Fitting an antibody Fv to a DUF2187 protein

A methionine on a strand of the target, a DUF2187 domain-containing protein from Caryophanon, lies against three side chains of the starting antibody. Just before it runs a loop that both antibody chains reach. All structures and binding outcomes here are computed, and none has been confirmed by measurement.

Target: MVKAAVGDHITFTRFNLDLAGTVQKLYDNSVLVELTEDSFKLVMHEIPNEMTVVNHRNYKIVEQMDKAV

Starting Fv: VH: QVQLVESGGGLVQPGRSLRLSCAASGFTYNEYTPIAWVRQAPGKGLEWVGAIMYLLDYTYKAEWAKGRVTISKDTSKNQVVLTMTNMDPVDTATYYCASLTTIPGGYAYFGYWGQGTLVTVSS VL: DIQMTQSPSSLSASVGDRVTITCRASQGIGSAVAWYQQKPGKAPKLLIYGASTLQSGVPSRFSGSGSGTDFTLTISSLQPEDFATYYCQNGQARRIRDITFGGGTKVEIK

Structure prediction before any mutation:
Amino acid sequence: MVKAAVGDHITFTRFNLDLAGTVQKLYDNSVLVELTEDSFKLVMHEIPNEMTVVNHRNYKIVEQMDKAV
Amino acid sequence: QVQLVESGGGLVQPGRSLRLSCAASGFTYNEYTPIAWVRQAPGKGLEWVGAIMYLLDYTYKAEWAKGRVTISKDTSKNQVVLTMTNMDPVDTATYYCASLTTIPGGYAYFGYWGQGTLVTVSS
Amino acid sequence: DIQMTQSPSSLSASVGDRVTITCRASQGIGSAVAWYQQKPGKAPKLLIYGASTLQSGVPSRFSGSGSGTDFTLTISSLQPEDFATYYCQNGQARRIRDITFGGGTKVEIK
């Protein structure tokens, strides 16, 4: 199981929507993510604010810029 | 009935630290409800200080507050704590504890306020 | 980061007058405005959220309007108990860290 770090960009699915955000804090089983503006607009009628908790099994870390090799 | 009660105000000497507590009754913390601090200097307007999502232990701070302000929780007393270092006479204000209500649709407002606690910074 | 500019800073009016207070956001905030009343020595009291939704228990003489950057609080018939200072607030749940208040409008009863 690959865990994100604070500052990482992640994607996950919720409400049958593809969402993205930046990790703000780590917990044992999950991360706190601040949703992007676009993602929050998609779900703003479902959640109270821009922060949501995502289990480590339910997100993917956005790939970093490829190294020159 | 929801009540927020601030304590710890009073006279503070310049350069010393401030510690305020906020006790909540009549509601239970949830993961996403922030408890906030808002201050008001005498004769002046309202100024955002910062907030904590209590269960998530995640804090927000106003830009001016970074470096001087810590918002934390006292789990033994189930209270929110404001600590502020290097107090100056310009920090003289009534400090309010308030609950921030966020509702689906993208709105945030302060639904419950404490009575405030006056902090006077003077030598 | 979003400034809320409130006008006027003060006004005097007679009982029964229509009073209008305006608030301008430095950037568009949709309808995410709240309005508060504060009487001397008391905590602020929520009047309106979402620009126009009246909080429970608030008299119907209070109303709010606007969207985008320009917002208005109206008292249709000023009462003696409406002597207070009024504040607008940027209330976007999207960016809680960006909550800001207007400078206030003091309403004095003649």

Numbering is sequential along each chain, not by an antibody scheme. Binder residues are labelled heavy-chain or light-chain, and unlabelled ones, like that methionine, M51, are the target's.

Trial 1 makes heavy-chain Y58->Q in CDR-H2, where the tyrosine hydrogen-bonds to Q24 and lies against Q24, L32 and M51. The change is predicted to disfavor binding strongly. No reliable bound arrangement emerges. Glutamine can hydrogen-bond, but probably cannot replace a ring covering leucine and methionine.

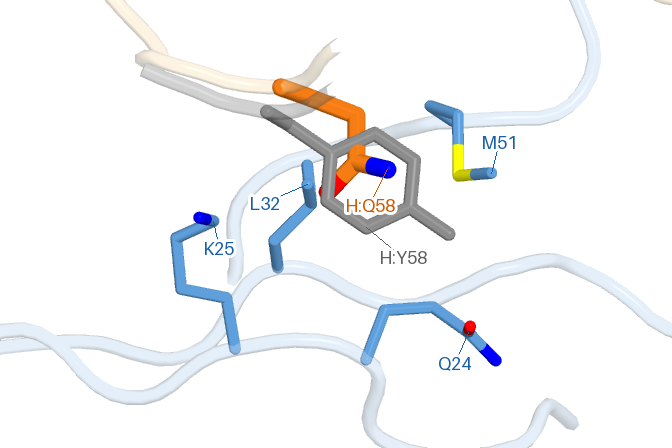
Heavy-chain Y58->Q near target Q24, K25, L32 and M51, with the old side chain gray, the new orange and the target blue. In every panel, a dashed line is a polar contact in that particular model; only those that persist from model to model count as bonds in the text.

Trial 2 makes heavy-chain P34->L, at a CDR-H1 proline with no lasting target contact. Relative to the starting design, the modelled association strengthens, and the change is kept. The leucine only grazes N49, while heavy-chain Y32 gains N49 and loses T52 and its hydrogen bond to the V53 backbone. Removing the proline may let the loop settle differently.

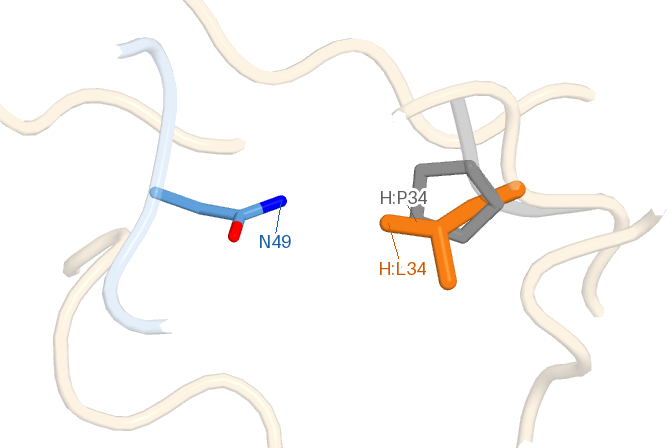
Heavy-chain P34->L beside target N49.

Trial 3 combines heavy-chain Y32->L/T102->W with light-chain I96->Q. All three original residues touch N49, the heavy-chain pair also meet P48, and the threonine hydrogen-bonds to N49. This binder is predicted to be far looser than the best design so far, and cannot be placed with confidence. Tryptophan may crowd the target loop, though any of the changes could be responsible.

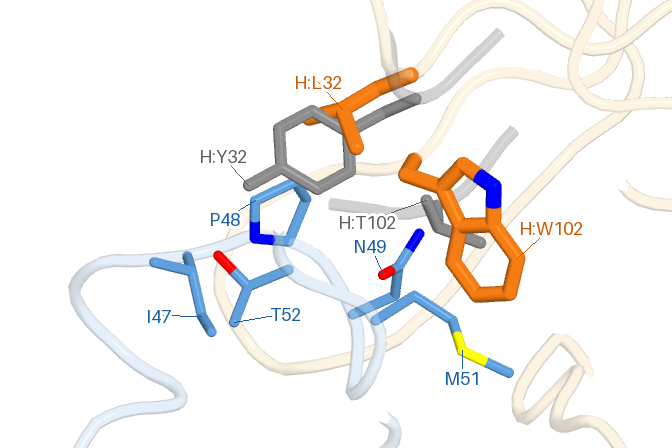
Heavy-chain Y32->L/T102->W with target I47, P48, N49, M51 and T52.

Trial 4 joins heavy-chain Y32->H/T102->V/P104->I to light-chain R97->Y. The tyrosine and threonine hold P48 and N49, the CDR-H3 proline meets H45, I47 and P48, and the arginine pairs with E34. With these changes, the computed interaction is badly undermined. Isoleucine adds E46, but histidine loses N49, valine cannot hydrogen-bond to it, and the salt bridge disappears. The extra packing apparently cannot repay those losses.

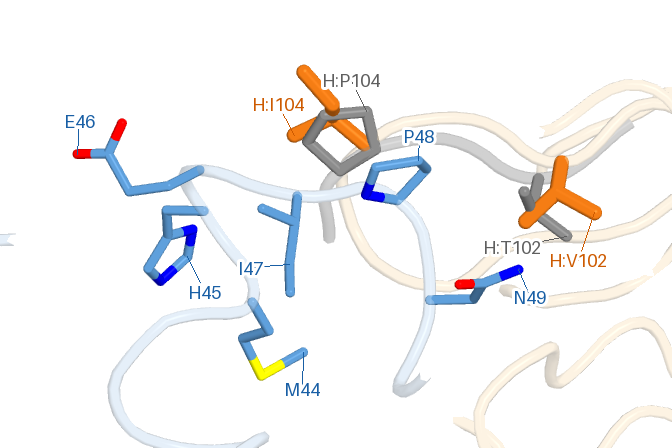
Heavy-chain T102->V/P104->I with target M44 through N49.

Trial 5 makes heavy-chain E31->I/P104->K and light-chain A93->T. The glutamate grazes V53, the proline meets H45, I47 and P48, and the alanine touches N49. This variant is expected to improve binding, and all three changes go forward. Lysine trades P48 for E46, threonine adds F40, and isoleucine still only grazes V53. Heavy-chain Y60 and T102 gain hydrogen bonds to E50 and the P48 backbone, respectively. A positive charge near E46 plausibly helps, but its share is unknown.

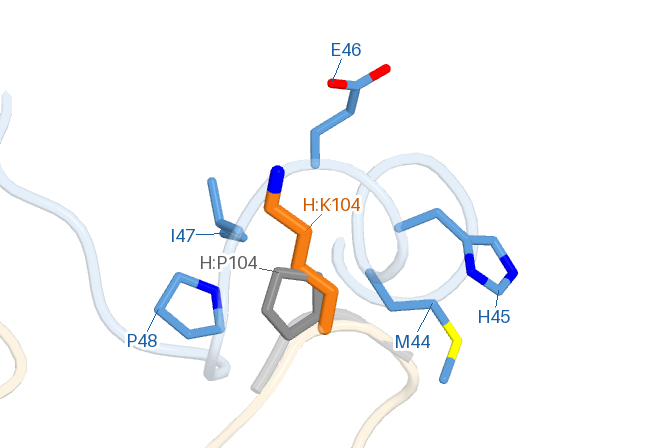
Heavy-chain P104->K with target M44 through P48.

Trial 6 makes heavy-chain M53->Q/L56->I/Y58->D in CDR-H2. The methionine touches M51, the leucine meets Y27 and V53, and the tyrosine covers Q24, L32 and M51. Predicted affinity is severely compromised, with no dependable complex to inspect. An amide and a carboxylate are probably poor partners for this largely nonpolar patch.

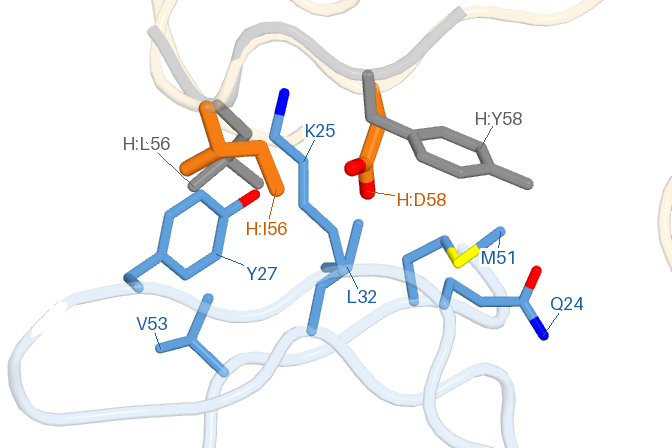
Heavy-chain L56->I/Y58->D laid onto the earlier design's pose, with target Q24, K25, Y27, L32, M51 and V53.

Trial 7 makes light-chain R97->E, at the CDR-L3 arginine that forms a salt bridge with E34. The change is predicted to disfavor binding. The glutamate sits close to E50, which loses its hydrogen bond from heavy-chain Y60. Exchanging attraction for repulsion in this acidic corner is the likely cost.

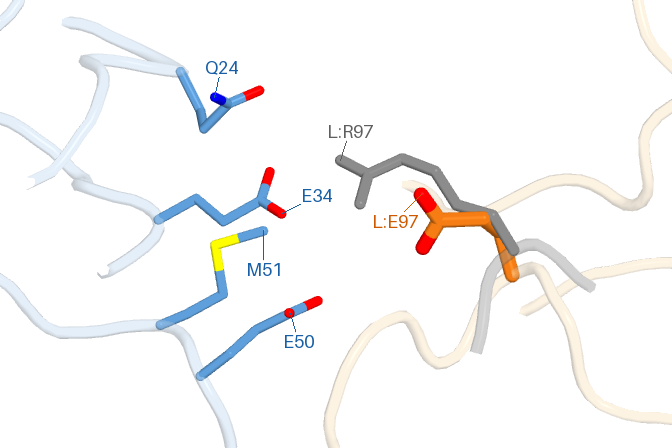
Light-chain R97->E with target Q24, E34, E50 and M51.

Trial 8 combines heavy-chain I31->W with light-chain R94->H/R97->N. The isoleucine grazes V53, and both arginines pair with E34, the first also touching E37, F40 and the L35 backbone. Against the best design so far, the modelled association weakens greatly. Tryptophan rests on V53 and histidine keeps E37 and F40, but both salt bridges go, as do CDR-H2 hydrogen bonds to Q24 and K25. Leaving E34 unpaired probably contributes.

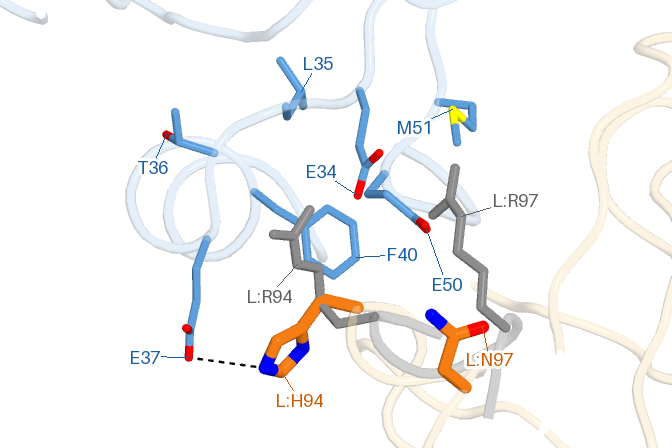
Light-chain R94->H/R97->N with target E34 through E37, F40, E50 and M51.

Trial 9 makes heavy-chain I35->F/G105->L and light-chain S31->I/D98->E. Only the glycine has a steady contact, a backbone-to-backbone hydrogen bond with M44. The prediction is a tighter binder, and all four changes are kept. Leucine preserves that bond and leans on M44 and H45, while the other three stay off the target. Heavy-chain Y32 gains a hydrogen bond to the M51 backbone, and light-chain T93 and R94 each gain one to E50. Either direct packing or indirect loop adjustment could explain the gain.

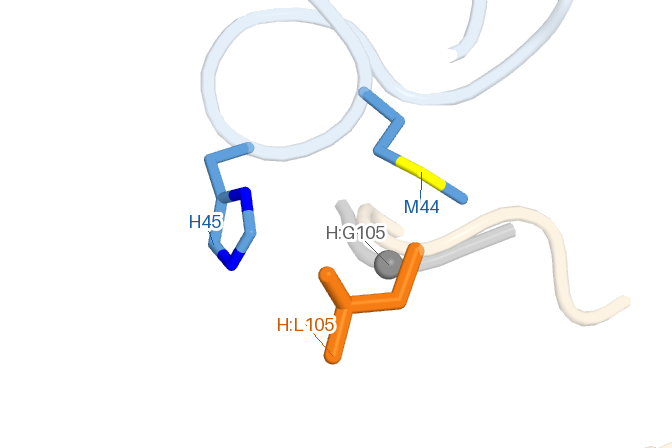
Heavy-chain G105->L with target M44 and H45.

Trial 10 makes heavy-chain M53->L/Y58->F/L105->G and light-chain A32->S. The methionine and tyrosine share M51, the tyrosine hydrogen-bonds to Q24, the leucine meets M44 and H45, and the alanine has no steady contact. The computed interaction is deeply undermined. M51 stays covered, but the Q24 bond and the packing on M44 and H45 vanish, and heavy-chain T102 lets go of N49. This trial cannot separate those losses.

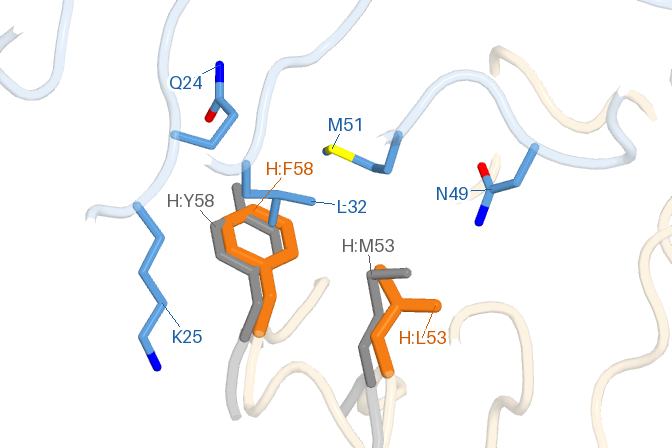
Heavy-chain M53->L/Y58->F with target Q24, K25, L32, N49 and M51.

Trial 11 makes heavy-chain L34->M/D57->N/I103->L and light-chain T93->G. The leucine and isoleucine graze N49 and P48, the aspartate pairs with K25, and the threonine touches N49 and hydrogen-bonds to E50. The variant is expected to reduce binding sharply. Asparagine keeps a backbone hydrogen bond to K25 without the salt bridge, and glycine scarcely reaches the target. Since both grazing contacts persist, the lost polar interactions seem the likelier cause.

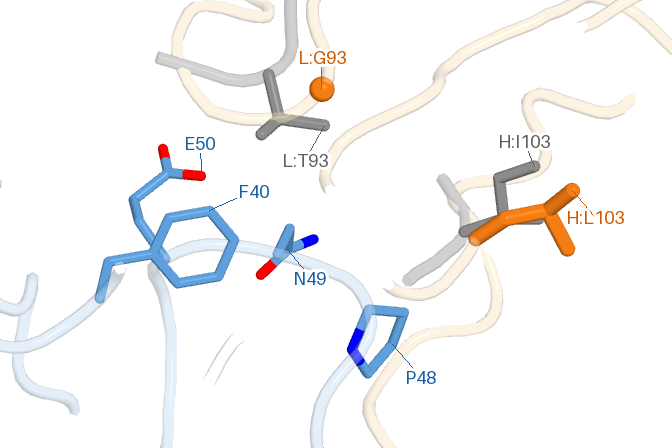
Light-chain T93->G and heavy-chain I103->L with target F40, P48, N49 and E50.

Trial 12 makes heavy-chain Y58->F/K104->E/L105->G and light-chain T93->G. The tyrosine and threonine hydrogen-bond to Q24 and E50, and the lysine and leucine cover M44 through E46. Predicted affinity is heavily compromised. Both hydrogen bonds and the leucine's packing go, while glutamate lies against H45, E46 and I47. Placing an acid beside E46 may add to the damage.

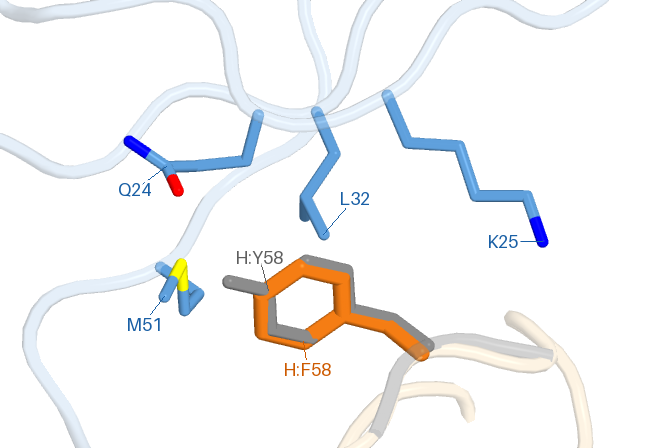
Heavy-chain Y58->F with target Q24, K25, L32 and M51.

Trial 13 makes heavy-chain Y32->S alone. The tyrosine rests on P48 and N49 and hydrogen-bonds to the M51 backbone. The change strongly disfavors modelled binding. Serine only brushes P48, and heavy-chain T102 and light-chain T93 lose their hydrogen bonds to the same loop. The tyrosine seems to steady that loop for its neighbours, which a short hydroxyl side chain cannot do.

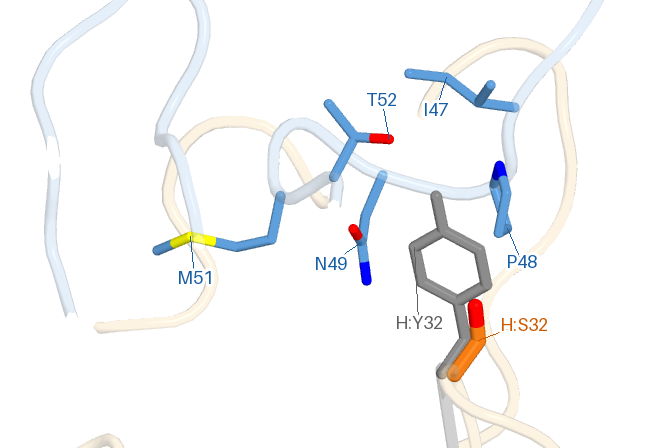
Heavy-chain Y32->S with target I47, P48, N49, M51 and T52.

Trial 14 makes heavy-chain T102->Y, where the threonine hydrogen-bonds to N49 and the P48 backbone. Relative to the best design so far, the predicted association weakens. Tyrosine touches both residues but keeps only the N49 bond, and heavy-chain K104 leaves H45 and E46. The larger ring probably displaces CDR-H3, outweighing some new light-chain contacts.

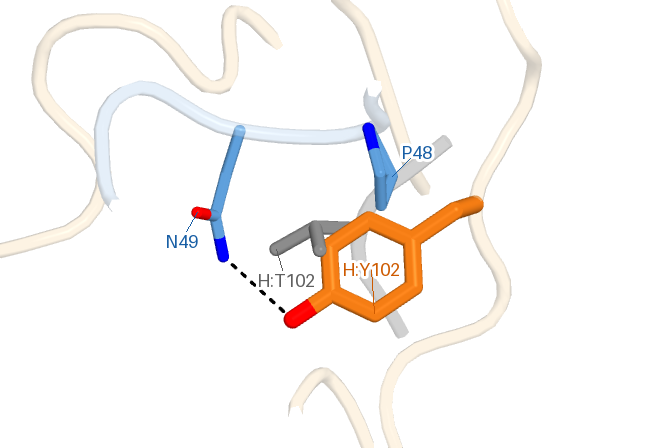
Heavy-chain T102->Y with target P48 and N49.

Trial 15 makes heavy-chain M53->L/Y58->F and light-chain A32->S. The first two residues cover M51, with the tyrosine bonded to Q24, and the alanine is off the interface. The binder is predicted to be much looser. As in trial 10, M51 stays covered while the Q24 bond goes and heavy-chain T102 releases N49, this time with heavy-chain L105 intact. The missing hydroxyl is a reasonable suspect, though it is not isolated.

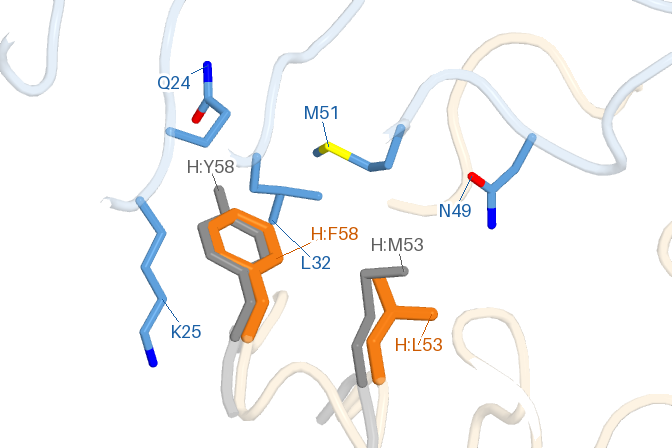
Heavy-chain M53->L/Y58->F with target Q24, K25, L32, N49 and M51.

Trial 16 makes heavy-chain I31->W/D57->Q/Y60->V/K104->E. In order, the old residues graze V53, pair with K25, touch M51, and meet H45 and E46. The computed interaction is severely undermined. Tryptophan settles on V53, but the K25 salt bridge goes, and valine and glutamate make no lasting contact. Poorer charge matching and less cover for M51 probably both count.

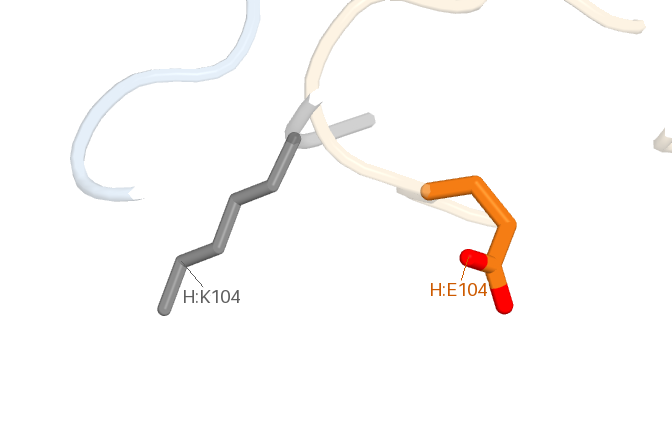
Heavy-chain K104->E, with the old binder laid onto the new pose and no target residue close enough to draw.

Trial 17 makes heavy-chain Y32->I/T102->D/K104->Y and light-chain T93->K, at residues that between them touch H45, E46 and P48 through M51. The expected effect is a large reduction in binding. The complex is too uncertain for contacts to explain it, though replacing three hydrogen-bonding partners of one short segment is plausibly disruptive.

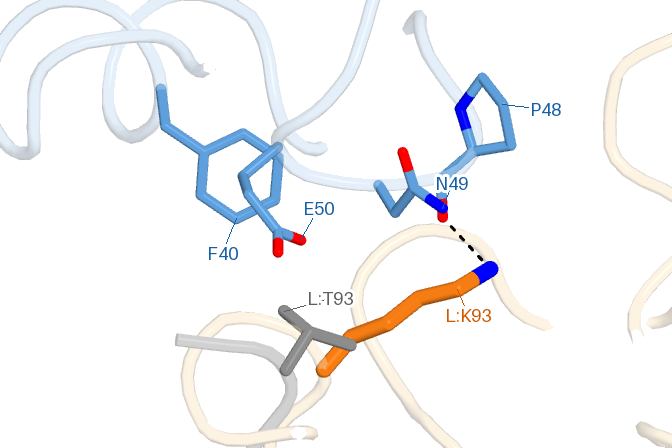
Light-chain T93->K with target F40, P48, N49 and E50.

Trial 18 makes heavy-chain L105->G alone, where the leucine leans on M44 and H45. Predicted affinity is essentially unaltered, and the leucine stays. Glycine gives up the packing but keeps the backbone bond to M44. This side chain therefore seems to explain little of the gain in trial 9 or the losses in trials 10 and 12.

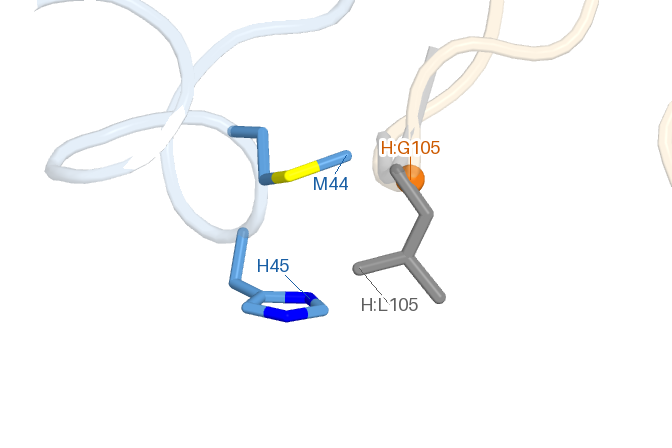
Heavy-chain L105->G with target M44 and H45.

The best design overall comes from trial 9 and carries heavy-chain E31->I/P34->L/I35->F/P104->K/G105->L and light-chain S31->I/A93->T/D98->E. It is predicted to bind far better than the start, with a confidently modelled interface.

Final Fv: VH: QVQLVESGGGLVQPGRSLRLSCAASGFTYNIYTLFAWVRQAPGKGLEWVGAIMYLLDYTYKAEWAKGRVTISKDTSKNQVVLTMTNMDPVDTATYYCASLTTIKLGYAYFGYWGQGTLVTVSS VL: DIQMTQSPSSLSASVGDRVTITCRASQGIGIAVAWYQQKPGKAPKLLIYGASTLQSGVPSRFSGSGSGTDFTLTISSLQPEDFATYYCQNGQTRRIREITFGGGTKVEIK

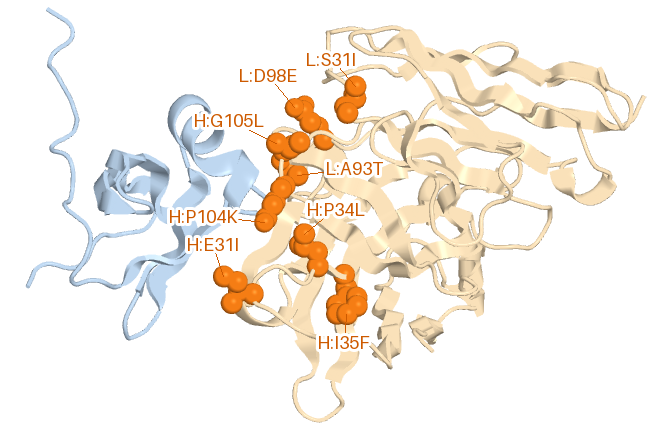
The final complex, with the target pale blue, the binder pale orange and side chains that differ from the start as orange spheres.

The predictions favor a binder that holds the target from P48 to M51 with both packing and hydrogen bonds. Single changes support tyrosine at heavy-chain 32, compact threonine at heavy-chain 102, and tyrosine at heavy-chain 58 over Q24, L32 and M51. Grouped changes suggest keeping heavy-chain M53, L56 and Y60 against the strands and light-chain T93 beside E50. At the edge, leucine is preferred to proline at heavy-chain 34, while heavy-chain 105 seems to need only its backbone.

They also favor matched charges, most clearly light-chain R97 against E34, and more tentatively heavy-chain D57 against K25 and heavy-chain K104 near E46. What they discourage is shrinking the key tyrosines, putting a bulky ring at heavy-chain 102, or bringing acids up to the target's glutamates.